The target is an SCP2 domain-containing protein from Archaeoglobi: MVEVIYPKEGLANLLGNLIMQNTRRDIKKAEIARKTRGTVVIEIRDLGFTATVELKGDRIEVRNGKPEELSDCALISANFGVISYLLGNNSTIKSLKFMLSGKLKIKKMLLAKKLSTIMSTR

The starting design is a 78-residue minibinder: MSNAEIFIKMFKALKDPVKEYAKEGKESNGDDKKEFKESYGFLTAAFSAVVESFDKEEKKEIFDAAEKIKKELEELLE

The two are predicted to dock like this:
Amino acid sequence: MVEVIYPKEGLANLLGNLIMQNTRRDIKKAEIARKTRGTVVIEIRDLGFTATVELKGDRIEVRNGKPEELSDCALISANFGVISYLLGNNSTIKSLKFMLSGKLKIKKMLLAKKLSTIMSTR
Amino acid sequence: MSNAEIFIKMFKALKDPVKEYAKEGKESNGDDKKEFKESYGFLTAAFSAVVESFDKEEKKEIFDAAEKIKKELEELLE
């Protein structure tokens, strides 16, 4: 069981609910979450929304905004259309196309991919 | 910002790109249509996950925004 903690408002509430449901309904996603340690910042550039997802193994904490120090964080940054597409269709090939065209910025790909898998609606 | 306001903003953010795609039909490719359709699919799935947390007026506003985008997407697919 992965404990998911998130606020009542903001992008972090939506992401926290999604992560909680996915880890409760899909044992593979729960196992990936339990094996993962790190912090991922999600930035939806055109809407001005930012959330931070901190993976601690048996606990995931989601917050609105970004942390003070970003050097150790993974990053997923894009306009909303790209972010929502990838969450609905977790395609590695499409992610590469978005990165090559400049539509998607990712730092620390392995950690970002693990979170993307946990949050995916598929 | 409330969850309802966030969903409304997200659905509305698809409106202008979809309208621009429709206006430029010959110049847009199939990837743009698929991207917007998947974005709409994600939003409807995310909304379904938390629908019970919204009051009646919030649900109405979200459904109205979503229905406008759905109609525009259907027109593009025809």
């Amino acid at each position: 069981m992965v404990e998911v903690i998130y606020p009542k408002e903001g992008l972090a509430n939506l992401l926290g609910n999604l992560i909680m449901q996915n880890t409760r309904r899909d044992i593979k996603k729960a196992e990936i979450a339990r094996k993962t340690r790190g912090t991922v910042v999600i930035e939806i550039r055109d809407l001005g929304f930012t959330a931070t997802v901190e993976l601690k193994g048996d606990r995931i904490e989601v917050r609105n905004g970004k942390p003070e120090e970003l050097s150790d964080c993974a990053l997923i940054s894009a306009n909303f259309g790209v972010i929502s597409y990838l969450l609905g269709n977790n395609s590695t090939i499409k992610s590469l196309k978005f990165m090559l065209s400049g539509k998607l910025k990712i730092k620390k790909m392995l950690l970002a991919k693990k979170l993307s898998t946990i949050m995916s609606t598929r | 910002m409330s969850n309802a306001e966030i969903f409304i903003k997200m659905f509305k953010a698809l409106k202008d790109p979809v309208k621009e795609y429709a206006k430029e039909g010959k110049e847009s490719n199939g990837d743009d249509k698929k991207e917007f359709k998947e974005s709409y699919g994600f939003l409807t799935a995310a909304f379904s996950a938390v629908v019970e947390s919204f009051d009646k007026e919030e649900k109405k506003e979200i459904f109205d925004a979503a229905e406008k985008i759905k109609k525009e997407l259907e027109e593009l697919l025809e």

The site is largely helical, with hydrophobic target residues Leu14, Leu18, Phe49, Phe80 and Leu87 alongside the more polar Asn13, Ser84 and Tyr85. The binder meets it with helices 1 and 2. All structures here are computed, and the outcomes are predictions drawn from them, not measurements. Each trial changes the template, the best binder so far.

## Trial 1

In the model, does p.Ala13Lys tighten or loosen the complex? It loosens it. Binder Ala13, in helix 1, rests against target Leu47 and Phe80. The lysine variant cannot be placed reliably, leaving the cause unclear.

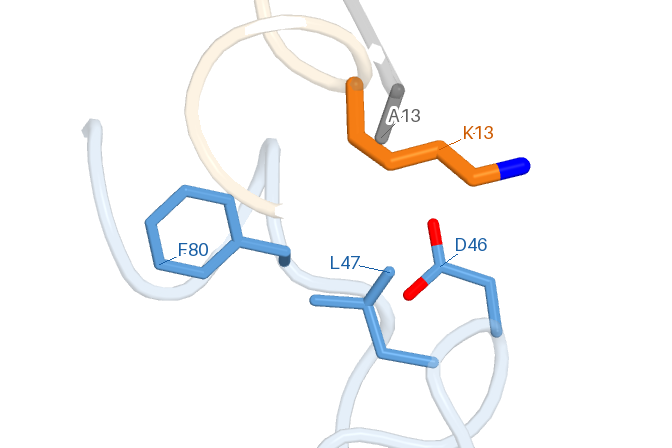
Change p.Ala13Lys, old side chain gray and new orange, with target Asp46, Leu47 and Phe80 in blue. The close-ups each come from a single predicted structure, whose polar contacts are dashed; the discussion ignores those that don't recur across predictions.

## Trial 2

Is predicted binding better after p.Phe7Leu + p.Asp31Lys + p.Glu35Lys? No, about the same, so the template stays. Binder Leu7 preserves phenylalanine's hydrophobic contact with target Leu14. In helix 2, Lys31 finds no lasting partner, and Lys35 only grazes target Tyr85 and Asn89, where glutamate lay against Tyr85 and Phe98.

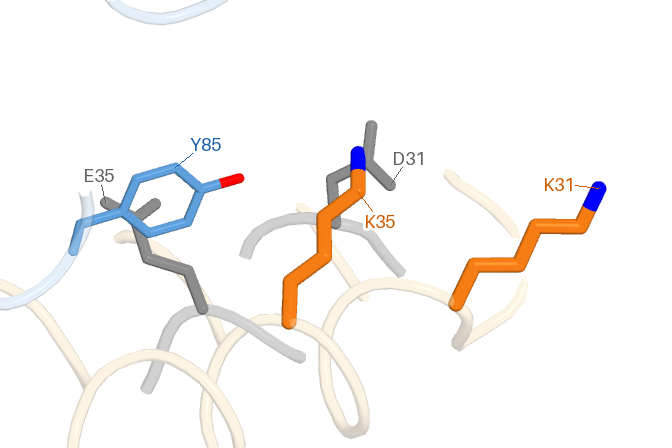
Changes p.Asp31Lys + p.Glu35Lys with target Tyr85, the old binder overlaid on the new pose.

## Trial 3

How does p.Ala45Lys + p.Glu52Asp stack up against the template? Ahead on predicted binding, and it becomes the template. In helix 2, the longer Lys45 settles against target Thr121, which alanine hardly reaches. Binder position 52 has no steady contact either way, so lysine seems the likelier contributor, though neither change is tested alone.

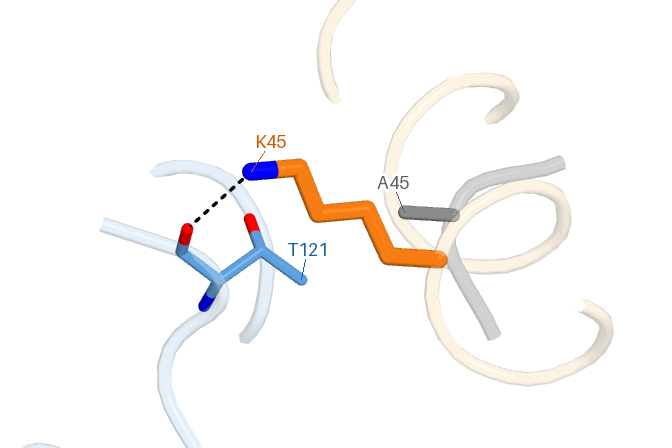
Change p.Ala45Lys with target Thr121.

## Trial 4

What happens to binding in the p.Pro17Leu + p.Glu38Gln variant? It is predicted to fall. Binder position 17 skims target Gly81 either way. Neutral Gln38 hydrogen-bonds to target Asn89 but loses glutamate's salt bridge to Arg122 and contact with Tyr85, while binder Leu14 leaves target Phe80. These losses may outweigh the gain.

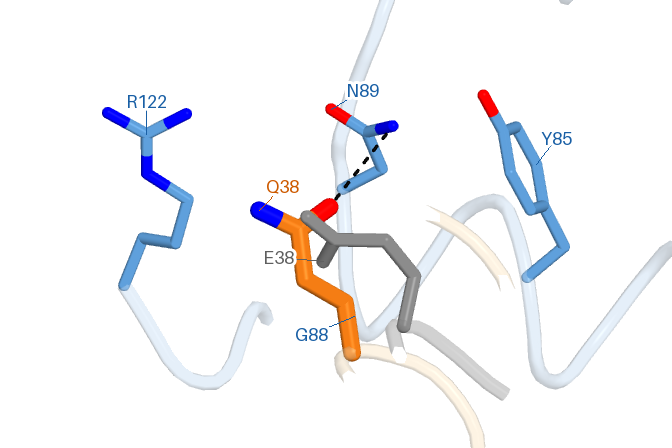
Change p.Glu38Gln with target Tyr85, Asn89 and Arg122.

## Trial 5

What happens when the binder carries p.Glu38Asp + p.Phe42Trp + p.Ser53Asn? Predicted binding stays roughly level, and the template stands. Binder Trp42 keeps phenylalanine's contacts, including target Leu18, Phe80 and Leu87, and its ring NH allows a hydrogen bond to the Met119 backbone. Binder Asp38 bonds to target Asn89 but loses the Arg122 salt bridge, perhaps offsetting that. Binder Asn53 makes only glancing contact.

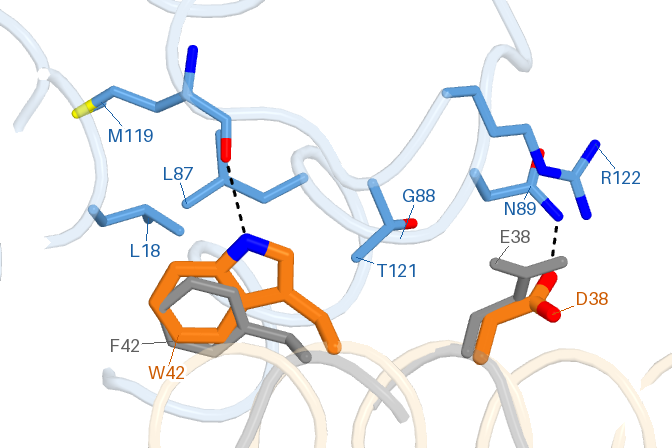
Changes p.Glu38Asp + p.Phe42Trp with target Leu18, Asn89, Met119 and Arg122.

## Trial 6

Does p.Glu35Gln + p.Glu38Asp tighten or loosen the modelled complex? Neither appreciably, so the pair is dropped. Binder Gln35 trades a salt bridge with target Lys94 for a hydrogen bond to Tyr85. Binder Asp38, still acidic, holds target Arg122 and bonds to Asn89, suggesting an even exchange overall.

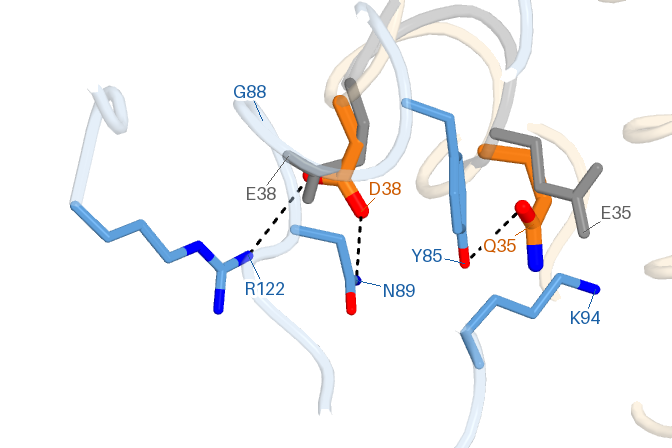
Changes p.Glu35Gln + p.Glu38Asp with target Tyr85, Asn89, Lys94 and Arg122.

## Trial 7

Is binding better after p.Ile6Ser + p.Glu38Gln? No, it is predicted to be far worse. Binder Ile6 lies against target Gly10 and Phe49, and binder Glu38 pairs with target Arg122. Removing both hydrophobic bulk and charge plausibly hurts, but the variant yields no trustworthy structure to check.

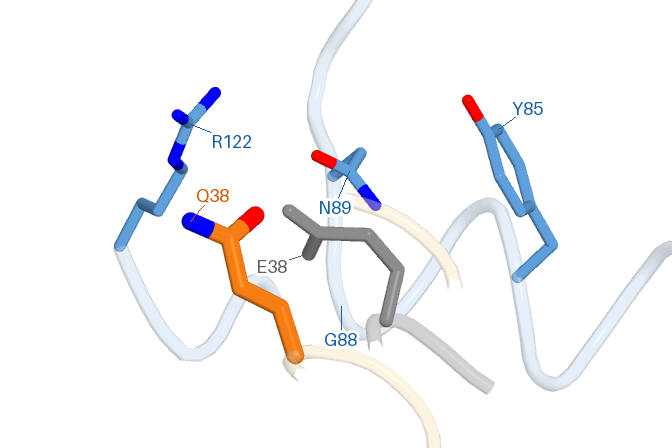
Change p.Glu38Gln with target Tyr85, Asn89 and Arg122.

## Trial 8

How does p.Tyr21Phe + p.Phe42Trp compare with the template? Roughly level in predicted binding, and it is not kept. Neither ring at binder position 21 steadily meets the target. Binder Trp42 again bonds to the target Met119 backbone and also reaches Gly88, without evident benefit.

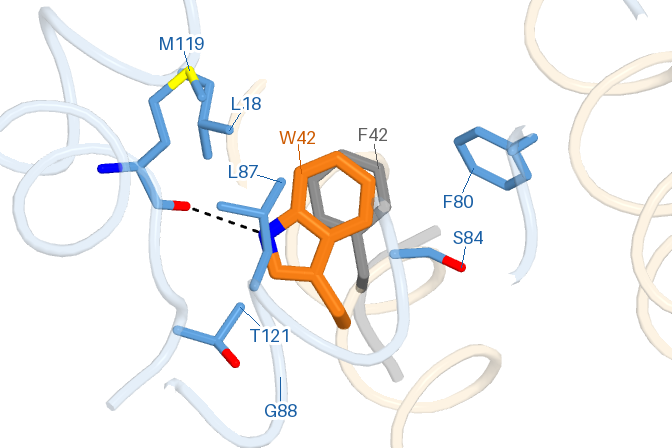
Change p.Phe42Trp with target Leu18, Phe80, Gly88 and Met119.

## Trial 9

What happens to binding with p.Ile6Phe + p.Phe7His + p.Leu14Gln? It drops sharply in the prediction. These helix 1 positions originally cover target Gly10, Phe49, Leu14 and Phe80. No dependable arrangement emerges for the variant; crowding at 6 or polarity at 7 and 14 could be responsible.

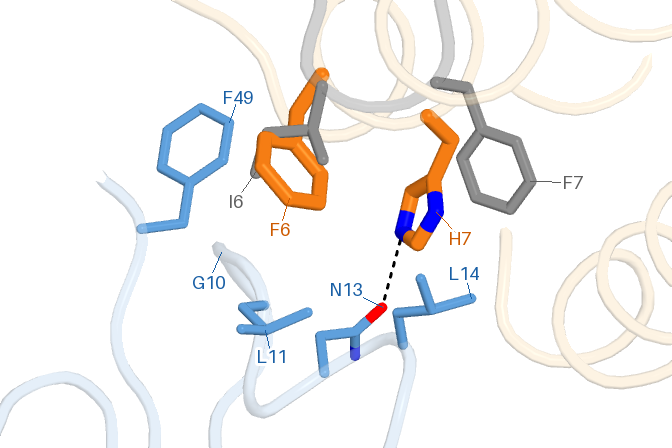
Changes p.Ile6Phe + p.Phe7His with target Gly10, Leu14 and Phe49.

## Trial 10

What if the binder carries p.Asn3His + p.Leu14Tyr? Predicted binding deteriorates greatly. Binder Asn3 hydrogen-bonds to target Asn13 and the Gly10 backbone, while binder Leu14 sits against target Phe80. The larger rings may not fit, though their placement is too uncertain to tell.

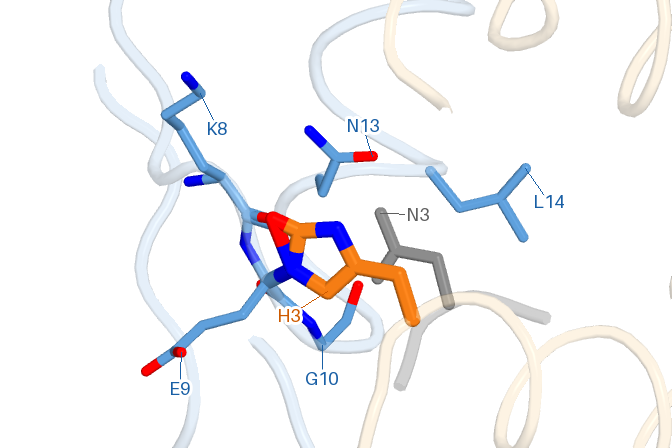
Change p.Asn3His with target Gly10 and Asn13.

## Trial 11

Does p.Glu35Gln + p.Phe42Trp tighten or loosen the modelled complex? It tightens it, and both changes enter the template. Binder Gln35 keeps target Tyr85 but loses the Lys94 salt bridge. Binder Trp42 adds its bond to target Met119, and binder Ser39 now bonds to the target Gly81 backbone and, through its side chain, to Ser84. Each change also appears in a level variant, so the combination may matter.

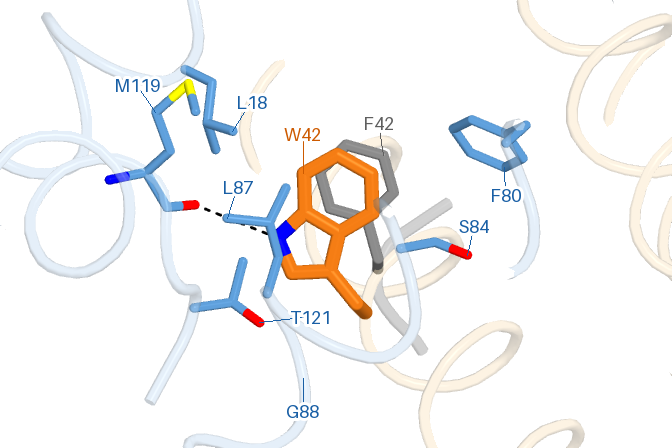
Change p.Phe42Trp with target Leu18, Ser84, Leu87 and Met119.

## Trial 12

Is predicted binding better after p.Ile6Val + p.Phe7Leu + p.Glu38Asp? Better, yes, and all are carried forward. Smaller but still hydrophobic, binder Val6 and Leu7 retain target Phe49 and Leu14 respectively, and binder Val50 also reaches that leucine. Binder Asp38 exchanges the salt bridge with target Arg122 for a hydrogen bond to Asn89. No single change can be credited.

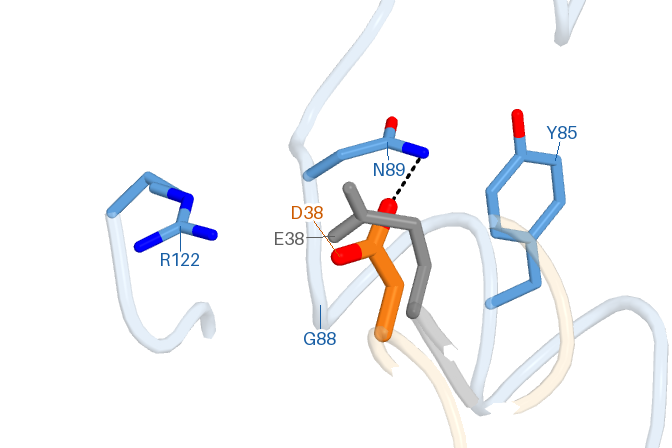
Change p.Glu38Asp with target Tyr85, Gly88, Asn89 and Arg122.

## Trial 13

How does p.Ala46Val stack up on binding? Ahead in the prediction, making it the new template. In helix 2, alanine touches target Leu14, whereas valine meets Leu18, and binder Val6 picks up target Leu14. The branched side chain probably fills this hydrophobic space better, although binder Trp42 and Lys45 lose target Thr121.

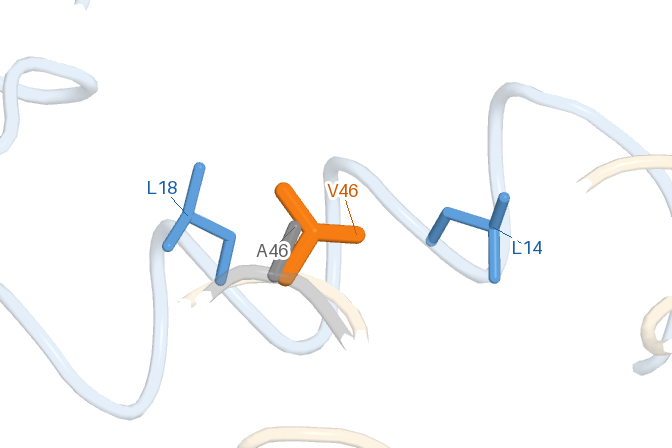
Change p.Ala46Val with target Leu14 and Leu18.

## Trial 14

What happens to binding in the p.Met10Leu + p.Leu43His variant? It is expected to fall steeply. Both positions still touch target Phe80, but binder Leu10 meets target Phe49 instead of Leu14, and binder Ser39 loses its bond to target Gly81. Polar histidine in a hydrophobic patch, the loss of flexible methionine, or both may be to blame.

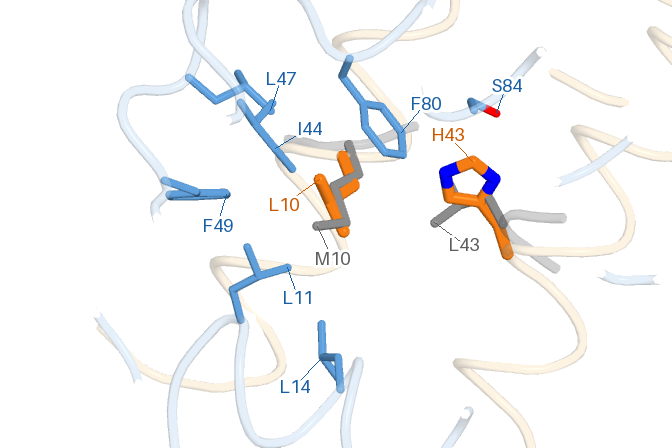
Changes p.Met10Leu + p.Leu43His with target Leu14, Phe49 and Phe80.

## Trial 15

What happens when the binder carries p.Ala13Lys + p.Asp31Glu? Computed binding stays about level, leaving the template in place. Binder Lys13 keeps target Leu47 and Phe80 and extends to Asp46, while binder Glu31 has no stable partner. The contacts do not explain why lysine is tolerated here but not in trial 1.

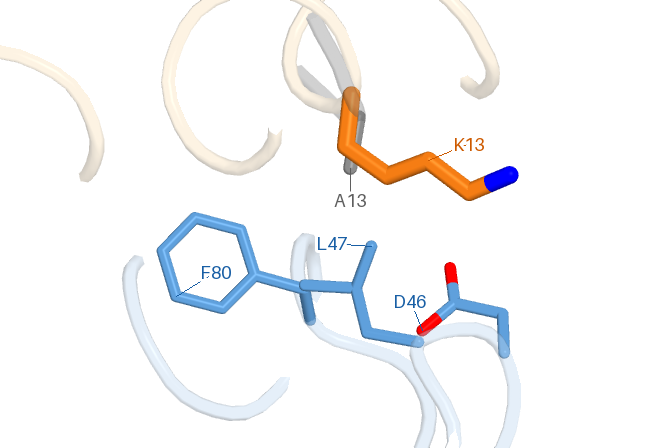
Change p.Ala13Lys with target Asp46, Leu47 and Phe80.

## Trial 16

Does p.Asn3His + p.Leu14Ala + p.Ala49Pro tighten or loosen the modelled complex? It loosens it greatly. Binder His3 lacks asparagine's hydrogen bonds to target Gly10 and Asn13, and binder Ala14 scarcely reaches target Phe80. Pro49 nearly lets go of target Asn17 and Gln21 and may distort binder helix 2. Any of these could contribute.

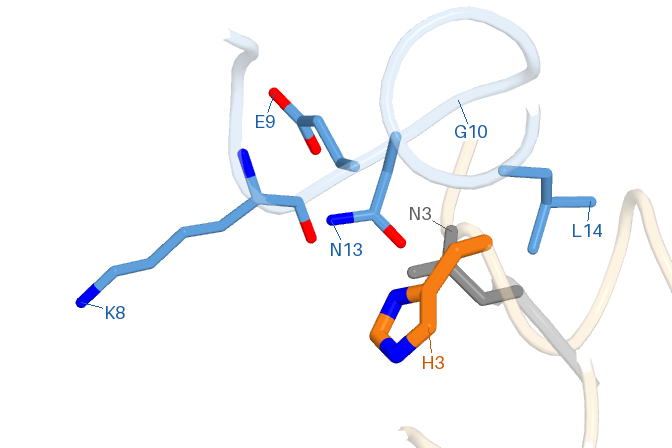
Change p.Asn3His with target Lys8, Gly10 and Asn13.

## Trial 17

Is predicted binding better after p.Ser53Asn? No, essentially unchanged, so serine stays. Binder Ser53, in helix 2, has no steady contact, and asparagine only brushes target Asn13 and Asn17, probably too lightly to matter.

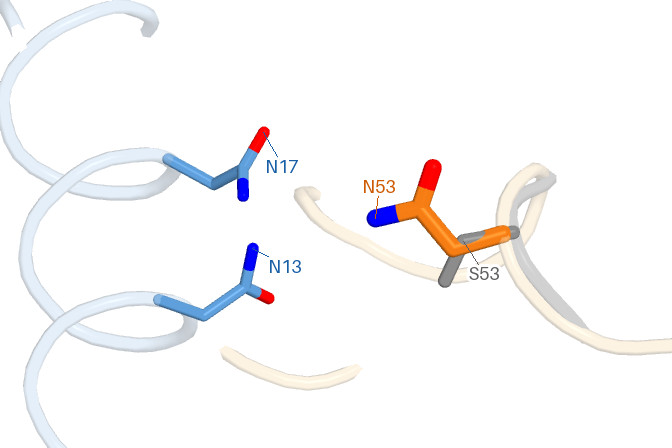
Change p.Ser53Asn with target Asn13 and Asn17.

## The resulting design

Which design comes out best? The template from trial 13, predicted to bind far better than the start: MSNAEVLIKMFKALKDPVKEYAKEGKESNGDDKKQFKDSYGWLTKVFSAVVDSFDKEEKKEIFDAAEKIKKELEELLE

It carries p.Ile6Val + p.Phe7Leu + p.Glu35Gln + p.Glu38Asp + p.Phe42Trp + p.Ala45Lys + p.Ala46Val + p.Glu52Asp.

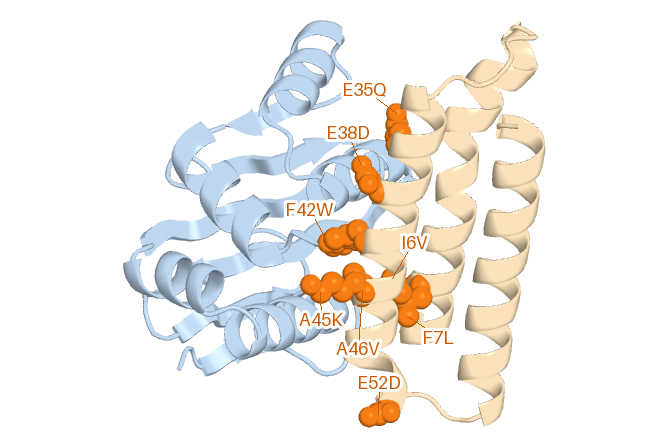
The final complex, target pale blue and binder pale orange, with changed side chains as orange spheres.

What does this target want from a binder? The predictions favor hydrophobic side chains over target Leu14, Leu18, Phe49 and Phe80: binder Val6, Leu7, Met10 and Leu14 in helix 1, and Trp42, Leu43, Val46 and Val50 in helix 2. Only Val46 shows a gain in isolation; Trp42, which also bonds to the target Met119 backbone, comes out ahead when paired with Gln35.

Around that core, they favor polar partners: binder Asn3 for target Asn13 and the nearby loop backbone, Ser39 for target Ser84, Gln35 against target Tyr85, and Lys45 for target Asn22. An acid suits binder position 38, where aspartate pairs with target Arg122 in the final model.

They disfavor variants that put polar residues at binder positions 6, 7, 14 or 43, resize Leu14, replace Asn3 with histidine, neutralize position 38 or put proline at 49, though each of these warnings comes from changes made in combination.